# Swapping side chains on a minibinder against stringent starvation protein B

The target was stringent starvation protein B from Campylobacterota.

Target sequence: MTMNLFQTAQYRTLMKEHIHKTIIYLFEQDQDFAIACETKHVTFDPELPAEIKETFNETVLFVISGYTFESAKINDEYFIFEAGFGSENFGSAVHVPLLAIKQIFVGEHPIVINLAESAIVPKQADKAKNSKAKNSMEALLNNPENKKLLKKKQ

Starting binder: SSPLADRVERIVRSVAEFTKALFPERSVLPINVVVPFDRRKGGKPRRQVQLPVNLPLDEDDEAAREAELRRLREAIERYEERVRREQ

Predicted starting complex, target first:
């Protein structure tokens, strides 16, 4: 990352809309695709068994085709699809925040590259009952413009 | 040879190239690859394979990177063969 150009609210809004519209276009064209995502922001309903969860790395590439493609839906915040995991094909609905999608591929071609930092998920985990805009507050406190600090942010 | 395995390999290479370009300090891309197969008649819906990959990113690690990608291709091919036999 060269600078904070890609950490601004304007860029995040632009990229989120771009991802959303691109995915809609691919579905309208009945076109299979793949998404590379930051795993830490992906959630599963029902939650995956621990032994499967232990095998997950920092990045997950989902190939969106077949049943996964046909089950998919998208809203302003999430791309959602059904997938099976592990040797028993444990079924789960996968929820991917749009900004957690870092690349979108058609065939081998990257057609979207998301340069926004994904420090939008707050770490104030126990505030679920008082939950509101806690995500935005944690992102501000983590200041994604400090690229070396984007870990925790990262 | 498997067109699916080839496609997945090329995508993983592309993710690796972008990851290294964006984060030059990274030496490894730890990535899971989740590949669906179409439902078989009489089988479970949502046939998928999930493969953990730890892909070396540095130029000095070309042999290790190629070995990891070969393991990924072979794993996809083995799963495709298993699915085909169950049909």
């Amino acid at each position: 990352m060269t600078m904070n150009l890609f950490q601004t609210a304007q860029y995040r809004t632009l990229m989120k809309e771009h991802i959303h519209k691109t995915i809609i276009y691919l579905f309208e064209q009945d076109q299979d695709f793949a998404i590379a995502c930051e795993t830490k922001h992906v959630t599963f309903d029902p939650e995956l068994p621990a032994e499967i969860k232990e095998t997950f790395n920092e990045t997950v590439l989902f190939v969106i085709s077949g049943y996964t493609f046909e089950s998919a839906k998208i809203n302003d915040e999430y791309f959602i699809f059904e997938a099976g995991f592990g040797s028993e094909n444990f079924g789960s609905a996968v929820h991917v925040p749009l900004l957690a999608i870092k690349q979108i591929f058609v065939g081998e071609h990257p057609i979207v590259i998301n340069l926004a930092e994904s420090a939008i998920v707050p770490k104030q985990a126990d505030k679920a009952k008082n939950s509101k805009a806690k995500n935005s507050m944690e992102a501000l406190l983590n200041n994604p413009e400090n690229k070396k600090l984007l870990k925790k942010k990262q | 040879s498997s067109p699916l395995a080839d496609r997945v390999e090329r995508i993983v290479r592309s993710v690796a190239e972008f990851t290294k370009a964006l984060f030059p300090e990274r030496s490894v891309l730890p990535i899971n690859v989740v590949v669906p197969f179409d439902r078989r008649k009489g089988g479970k819906p949502r046939r998928q394979v999930q493969l953990p990959v730890n892909l070396p990113l540095d130029e000095d690690d070309e042999a290790a990177r190629e070995a990891e990608l070969r393991r990924l291709r072979e794993a996809i091919e083995r799963y495709e063969e298993r699915v085909r036999r169950e049909q």

Every structure and binding outcome here was computed, and none was measured.

## Variant 1

The first swap was isoleucine 11 to arginine, in the binder's first helix, where Ile11 rested against target Leu61 and Phe105. The modelled interface improved, and the swap was kept. Arg11 retained both contacts, reached target Ala34 and hydrogen-bonded to the backbone of target Gly107. Its long stem probably replaced the isoleucine's packing while its tip added a polar anchor.

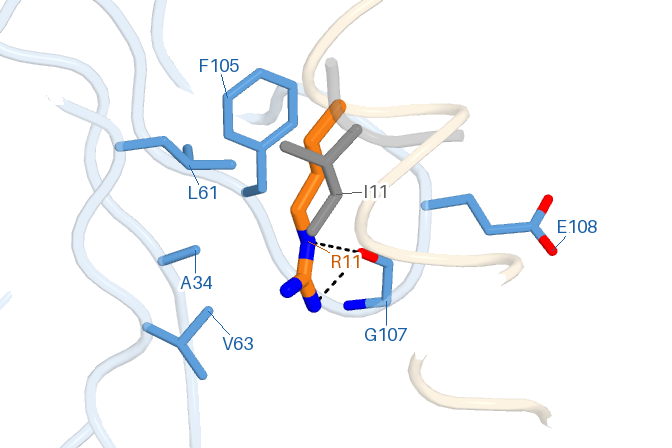
Isoleucine 11 to arginine, with the old side chain gray, the new one orange and target residues, including Leu61, Phe105 and Gly107, blue. Here and below, any dashes link polar atoms that lie close in one sampled model; some don't hold up in repeat predictions, and the text doesn't count them.

## Variant 2

In the same helix, binder Ser14 hydrogen-bonded to target Gln103 and touched target Phe105. Swapping serine 14 to asparagine left predicted binding about the same, so serine stayed. Asn14 lay against target Phe105 and Pro110 without the hydrogen bond, possibly an even trade.

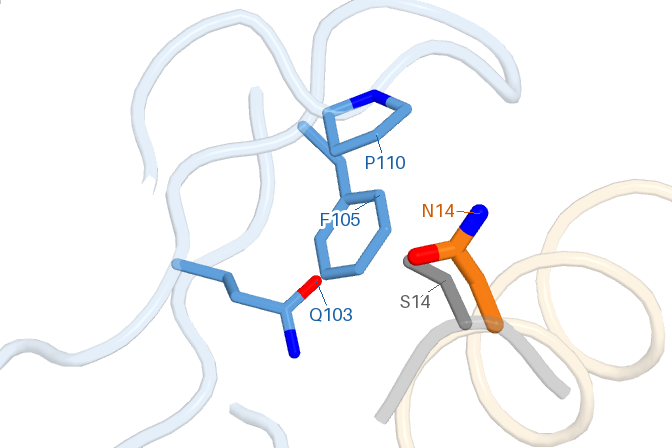
Serine 14 to asparagine, beside target Gln103, Phe105 and Pro110.

## Variant 3

Arginine 47 to tyrosine changed a binder loop residue that only grazed target Asn89. The calculation had no clear preference, and arginine remained. Tyr47 found no lasting partner, but there was apparently little to lose.

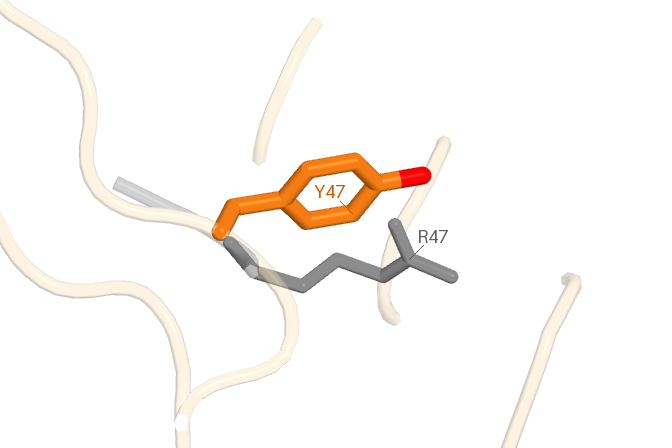
Arginine 47 to tyrosine, with no target residue near enough to show.

## Variant 4

Asparagine 32 to proline altered the binder's first strand. Asn32 hydrogen-bonded through its side chain to the backbone of target Thr55 and Asn57, touched target Phe56, Asn57 and Val60, and paired backbones with target Thr59 and Leu61.

The variant was a far poorer predicted binder and was dropped. Of those hydrogen bonds, Pro32 kept only the one to Leu61, and binder Ile31 also lost its bond to target Asn57. Proline has neither a backbone NH nor a polar side chain, which likely explains the damage.

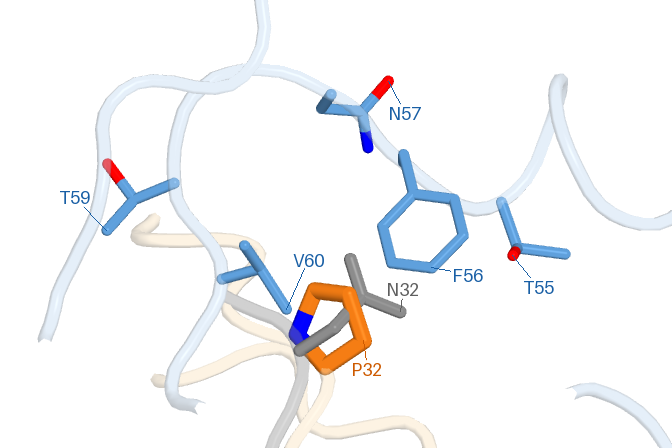
Asparagine 32 to proline, among target Thr55, Phe56, Asn57 and Thr59.

## Variant 5

This variant combined asparagine 32 to leucine, at that hydrogen-bonding site, with proline 36 to threonine, where the strand met target Val63 and Ser65. The calculation disfavored the pair, and neither was kept. Leu32 preserved the backbone pairing but could not bond to target Thr55 or Asn57, while Thr36 only brushed the proline's partners. Either loss could have been responsible.

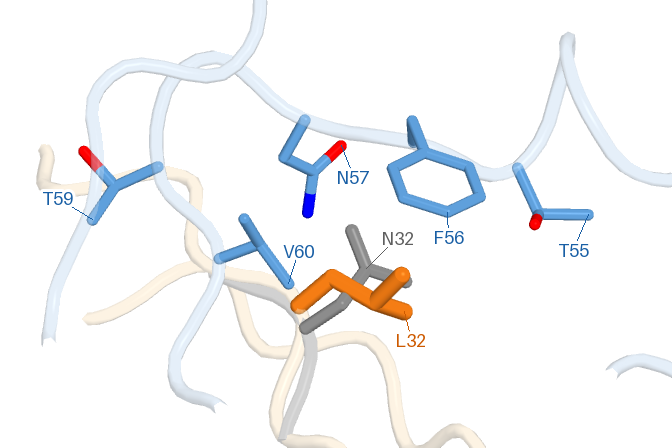
Asparagine 32 to leucine, near target Thr55, Phe56, Asn57 and Val60.

## Variant 6

Arginine 7 to methionine, at a helix position touching target Gly107, came with asparagine 32 to threonine, facing target Thr55 and Asn57. The result was a better predicted binder and became the best design so far.

Met7 still touched Gly107, and Thr32 kept the asparagine's hydrogen bonds. Elsewhere, binder Val34 reached target Phe56, and binder Arg47 bonded to the backbone of target Ser87. Threonine suits strands and offers a hydroxyl, a plausible advantage, although neither swap was tested alone.

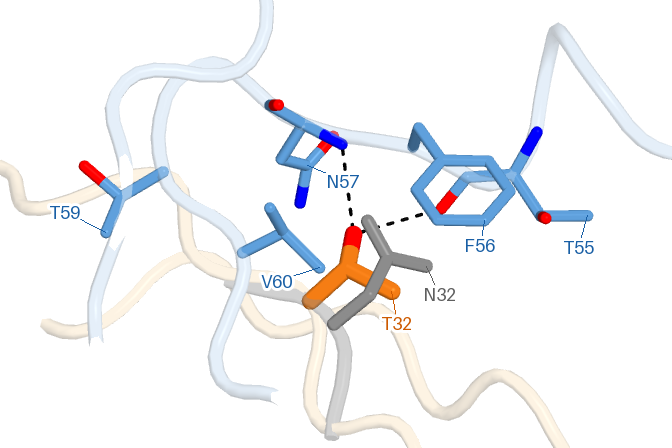
Asparagine 32 to threonine, with target Thr55, Phe56, Asn57 and Thr59.

## Variant 7

The swaps were arginine 47 to lysine and, in the binder's second strand, proline 52 to aspartate. Arg47 now contacted target Ser87 and Asn89, while Pro52 skimmed target Thr55 and Asn57. The modelled interface deteriorated, so both were discarded. Lys47 made a backbone hydrogen bond to Asn89 but none to Ser87, and binder Thr32 lost its bond to Thr55. The cost may have been spread over both regions.

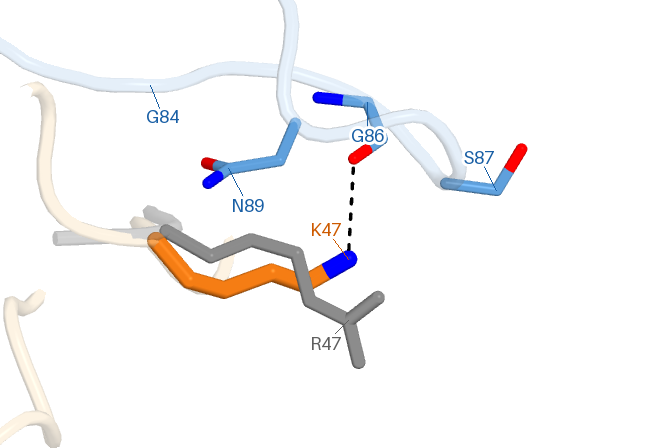
Arginine 47 to lysine, beside target Gly84, Gly86, Ser87 and Asn89.

## Variant 8

Arginine 11 to isoleucine was paired with threonine 32 to proline. Arg11 bonded to target Gly107, and Thr32 to target Thr55, Asn57, Thr59 and Leu61. The calculation strongly disfavored this variant, which was set aside. It could not be placed reliably on the target, so its contacts were unknown. Variants 1 and 4 suggested that both swaps contributed.

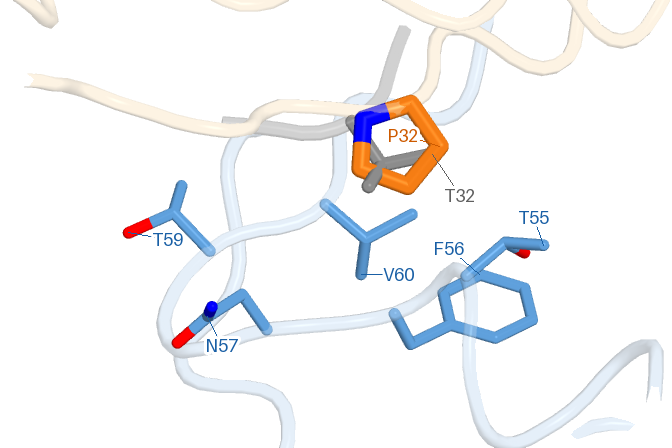
Threonine 32 to proline, with target Thr55, Phe56, Asn57 and Thr59.

## Variant 9

Binder Arg26, in a loop, formed a salt bridge with target Glu58, while binder Ile31 touched target Thr59 and bonded through its backbone to target Asn57. Swapping arginine 26 to proline and isoleucine 31 to leucine gave a much poorer predicted binder, which was not kept. Leu31 held the same contacts, but Pro26 had no stable ones. The missing bridge or a stiffened loop may have mattered, as may leucine's weaker preference for strands.

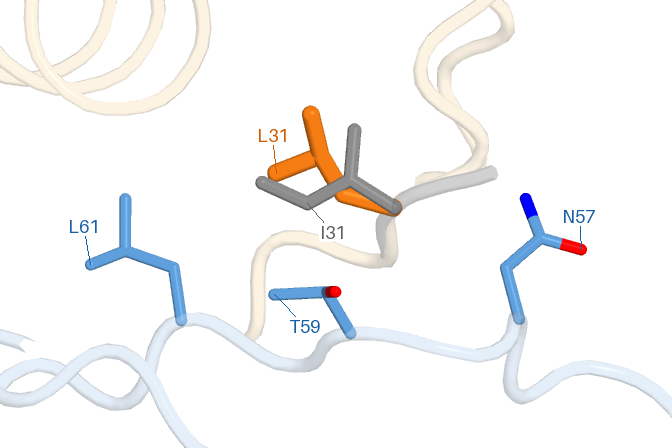
Isoleucine 31 to leucine, near target Asn57, Thr59 and Leu61.

## Variant 10

Phenylalanine 18 to leucine changed a helix residue lying on target Ile113 and Leu115, and threonine 32 to leucine changed the partner of target Thr55 and Asn57. The modelled interface deteriorated sharply, and the pair was dropped. Leu18 touched target Gln103 and Ile113 but not Leu115, and Leu32 again lacked side-chain hydrogen bonds. That echoed variant 5, though losing the aromatic ring could also have hurt.

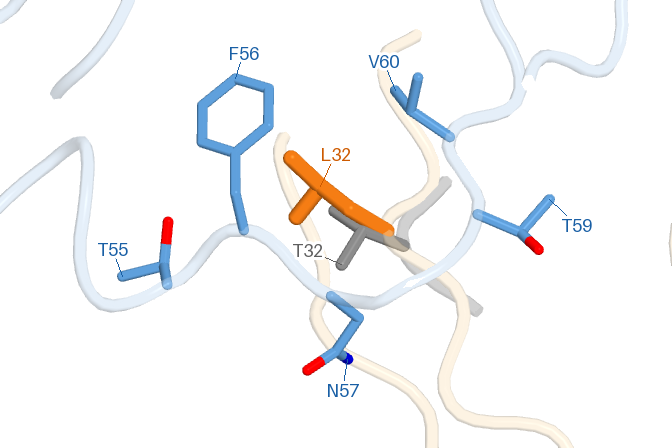
Threonine 32 to leucine, among target Thr55, Phe56, Asn57 and Val60.

## Variant 11

Next came valine 15 to phenylalanine in the helix and proline 30 to leucine in the first strand. Val15 touched target Phe105, and Pro30 lay against target Asn57 and Glu58. This poorer predicted binder was not carried forward. Leu30 kept the proline's contacts, whereas Phe15 left Phe105 for target Ala36, Thr59 and Gln103. Binder Ser14 lost its bond to Gln103, so the bulky ring may have disturbed the helix's fit.

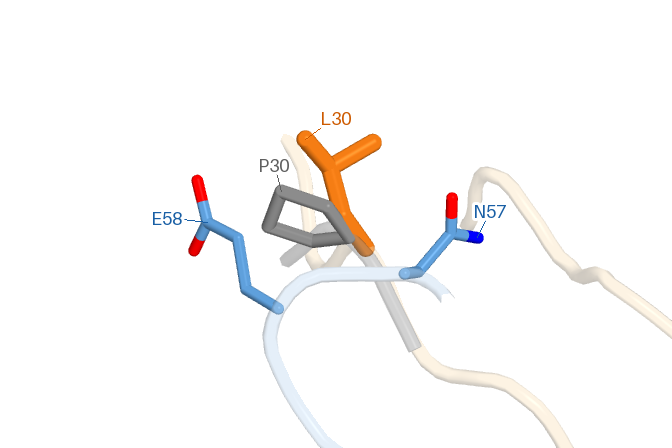
Proline 30 to leucine, beside target Asn57 and Glu58.

## Variant 12

Isoleucine 31 to valine, next to target Asn57 and Thr59, accompanied arginine 46 to lysine, at a loop position sharing a backbone hydrogen bond with target Gly84. Predicted binding hardly moved, and neither was adopted. Both new residues kept the old contacts, probably because they preserved the branching at 31 and the charge at 46.

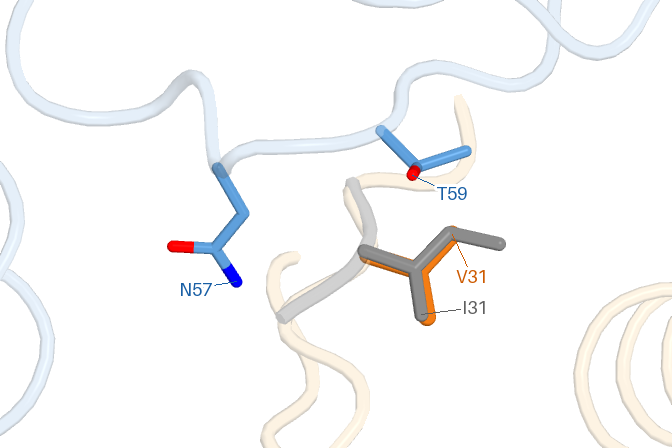
Isoleucine 31 to valine near target Asn57 and Thr59, with the old binder laid onto the new pose.

## Variant 13

Isoleucine 31 to lysine replaced the side chain resting on target Thr59, and arginine 47 to histidine replaced the one contacting target Ser87 and Asn89. The variant was heavily disfavored by the calculation and discarded. No trustworthy bound arrangement emerged, so contacts could not explain the result. A flexible, charged residue may have suited the strand poorly, but the histidine could not be ruled out.

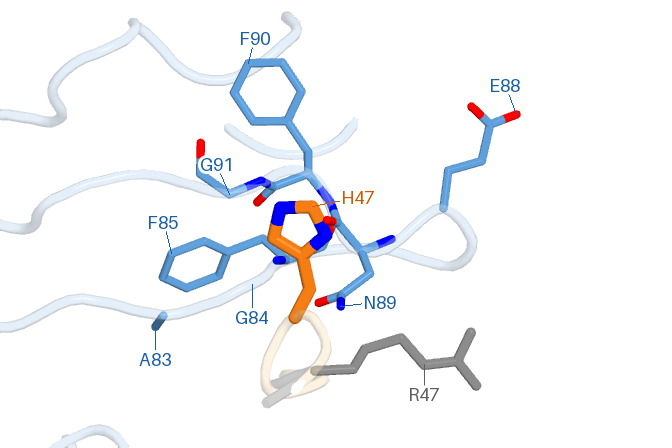
Arginine 47 to histidine, laid onto the earlier design's pose near target Gly84, Phe85 and Asn89.

## Variant 14

Glutamine 48 to serine and proline 52 to glycine both fell in the binder's second strand. Gln48 touched target Ala83 and Phe85 and paired backbones with target Gly84, while Pro52 grazed target Thr55 and Asn57. The calculation favored this variant, making it the best design so far.

Ser48 hydrogen-bonded to target Tyr67, Gly84 and Asn89, whereas Gly52 merely brushed Asn57. Binder Thr32 gained a further bond to Asn57, although binder Pro30 lost its backbone pairing. The small serine may have fitted this polar patch more closely, or glycine may have relaxed the strand.

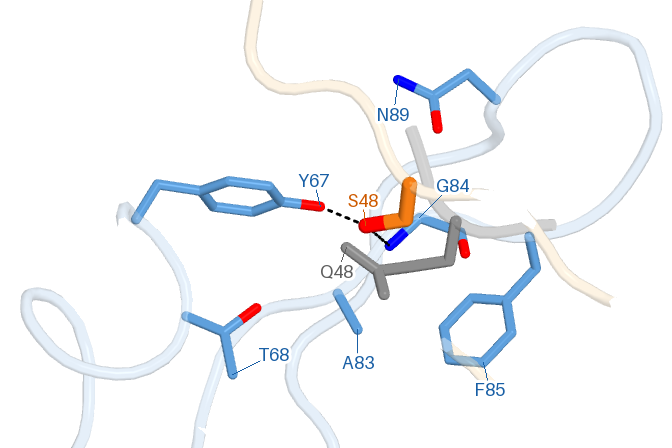
Glutamine 48 to serine, among target Tyr67, Ala83, Gly84 and Asn89.

## Variant 15

Serine 14 to asparagine was tried on the updated binder, where Ser14 touched only target Phe105. The modelled interface was about as good as before, and serine stayed. Asn14 added a hydrogen bond to target Gln103 and contact with target Pro110, while binder Phe18 traded Pro110 for target Leu115. The extra contacts brought no evident benefit.

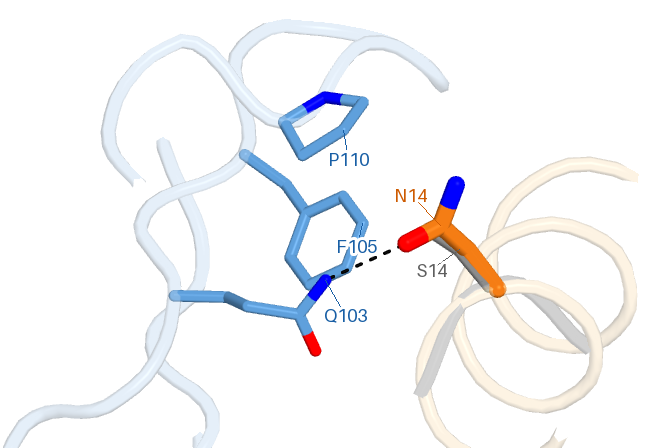
Serine 14 to asparagine, with target Gln103, Phe105 and Pro110.

## Variant 16

Here serine 14 to asparagine, beside target Phe105, was joined by arginine 26 to lysine, at the salt bridge to target Glu58. The calculation was indifferent, so neither was retained. Asn14 behaved as in variant 15, and Lys26 maintained the bridge, suggesting that either positive residue could serve.

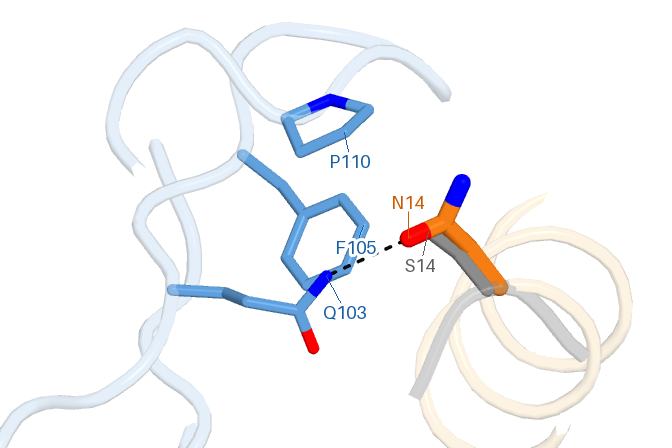
Serine 14 to asparagine, facing target Gln103, Phe105 and Pro110.

## Variant 17

Leucine 22 to valine shortened a helix side chain that touched target Leu115. Predicted binding was essentially unchanged, and leucine remained. Val22 scarcely reached Leu115, but binder Phe18 picked up that contact, perhaps compensating.

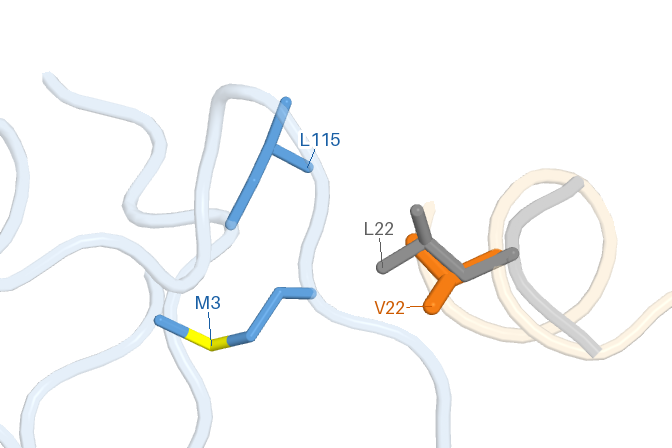
Leucine 22 to valine, near target Met3 and Leu115.

## The final design and what the predictions favor

Variant 14 was the best overall, a far better predicted binder than the start, with a confidently modelled interface. It carried Met7, Arg11, Thr32, Ser48 and Gly52.

Final binder: SSPLADMVERRVRSVAEFTKALFPERSVLPITVVVPFDRRKGGKPRRSVQLGVNLPLDEDDEAAREAELRRLREAIERYEERVRREQ

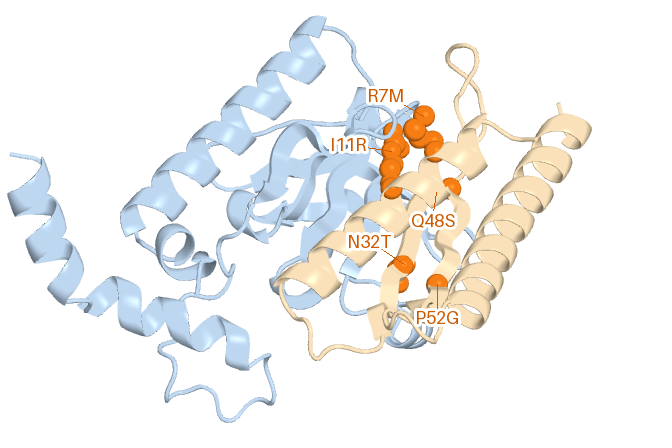
The final complex, with the target pale blue, the binder pale orange and side chains that differ from the start as orange spheres.

The predictions favor a binder strand whose positions 32 and 34 pair with the backbone of target Thr59, Leu61 and Val63. Position 32 appears to need a small polar side chain that reaches the target backbone around Asn57, and position 31 suits a branched isoleucine or valine.

Along the helix, they favor arginine at 11, spanning target Leu61, Phe105 and Gly107, the only gain traced to a single swap. The best model also had a compact Val15, an aromatic Phe18, a positive residue at 26 facing target Glu58, and Ser48 bonding near target Tyr67, accompanied by Gly52. Binder positions 14 and 22 tolerated the modest changes tried.

The clearest thing to avoid is proline at 32. On the weaker evidence of paired swaps, the predictions also disfavor leucine there, lysine at 31, proline at 26 and a bulky ring at 15.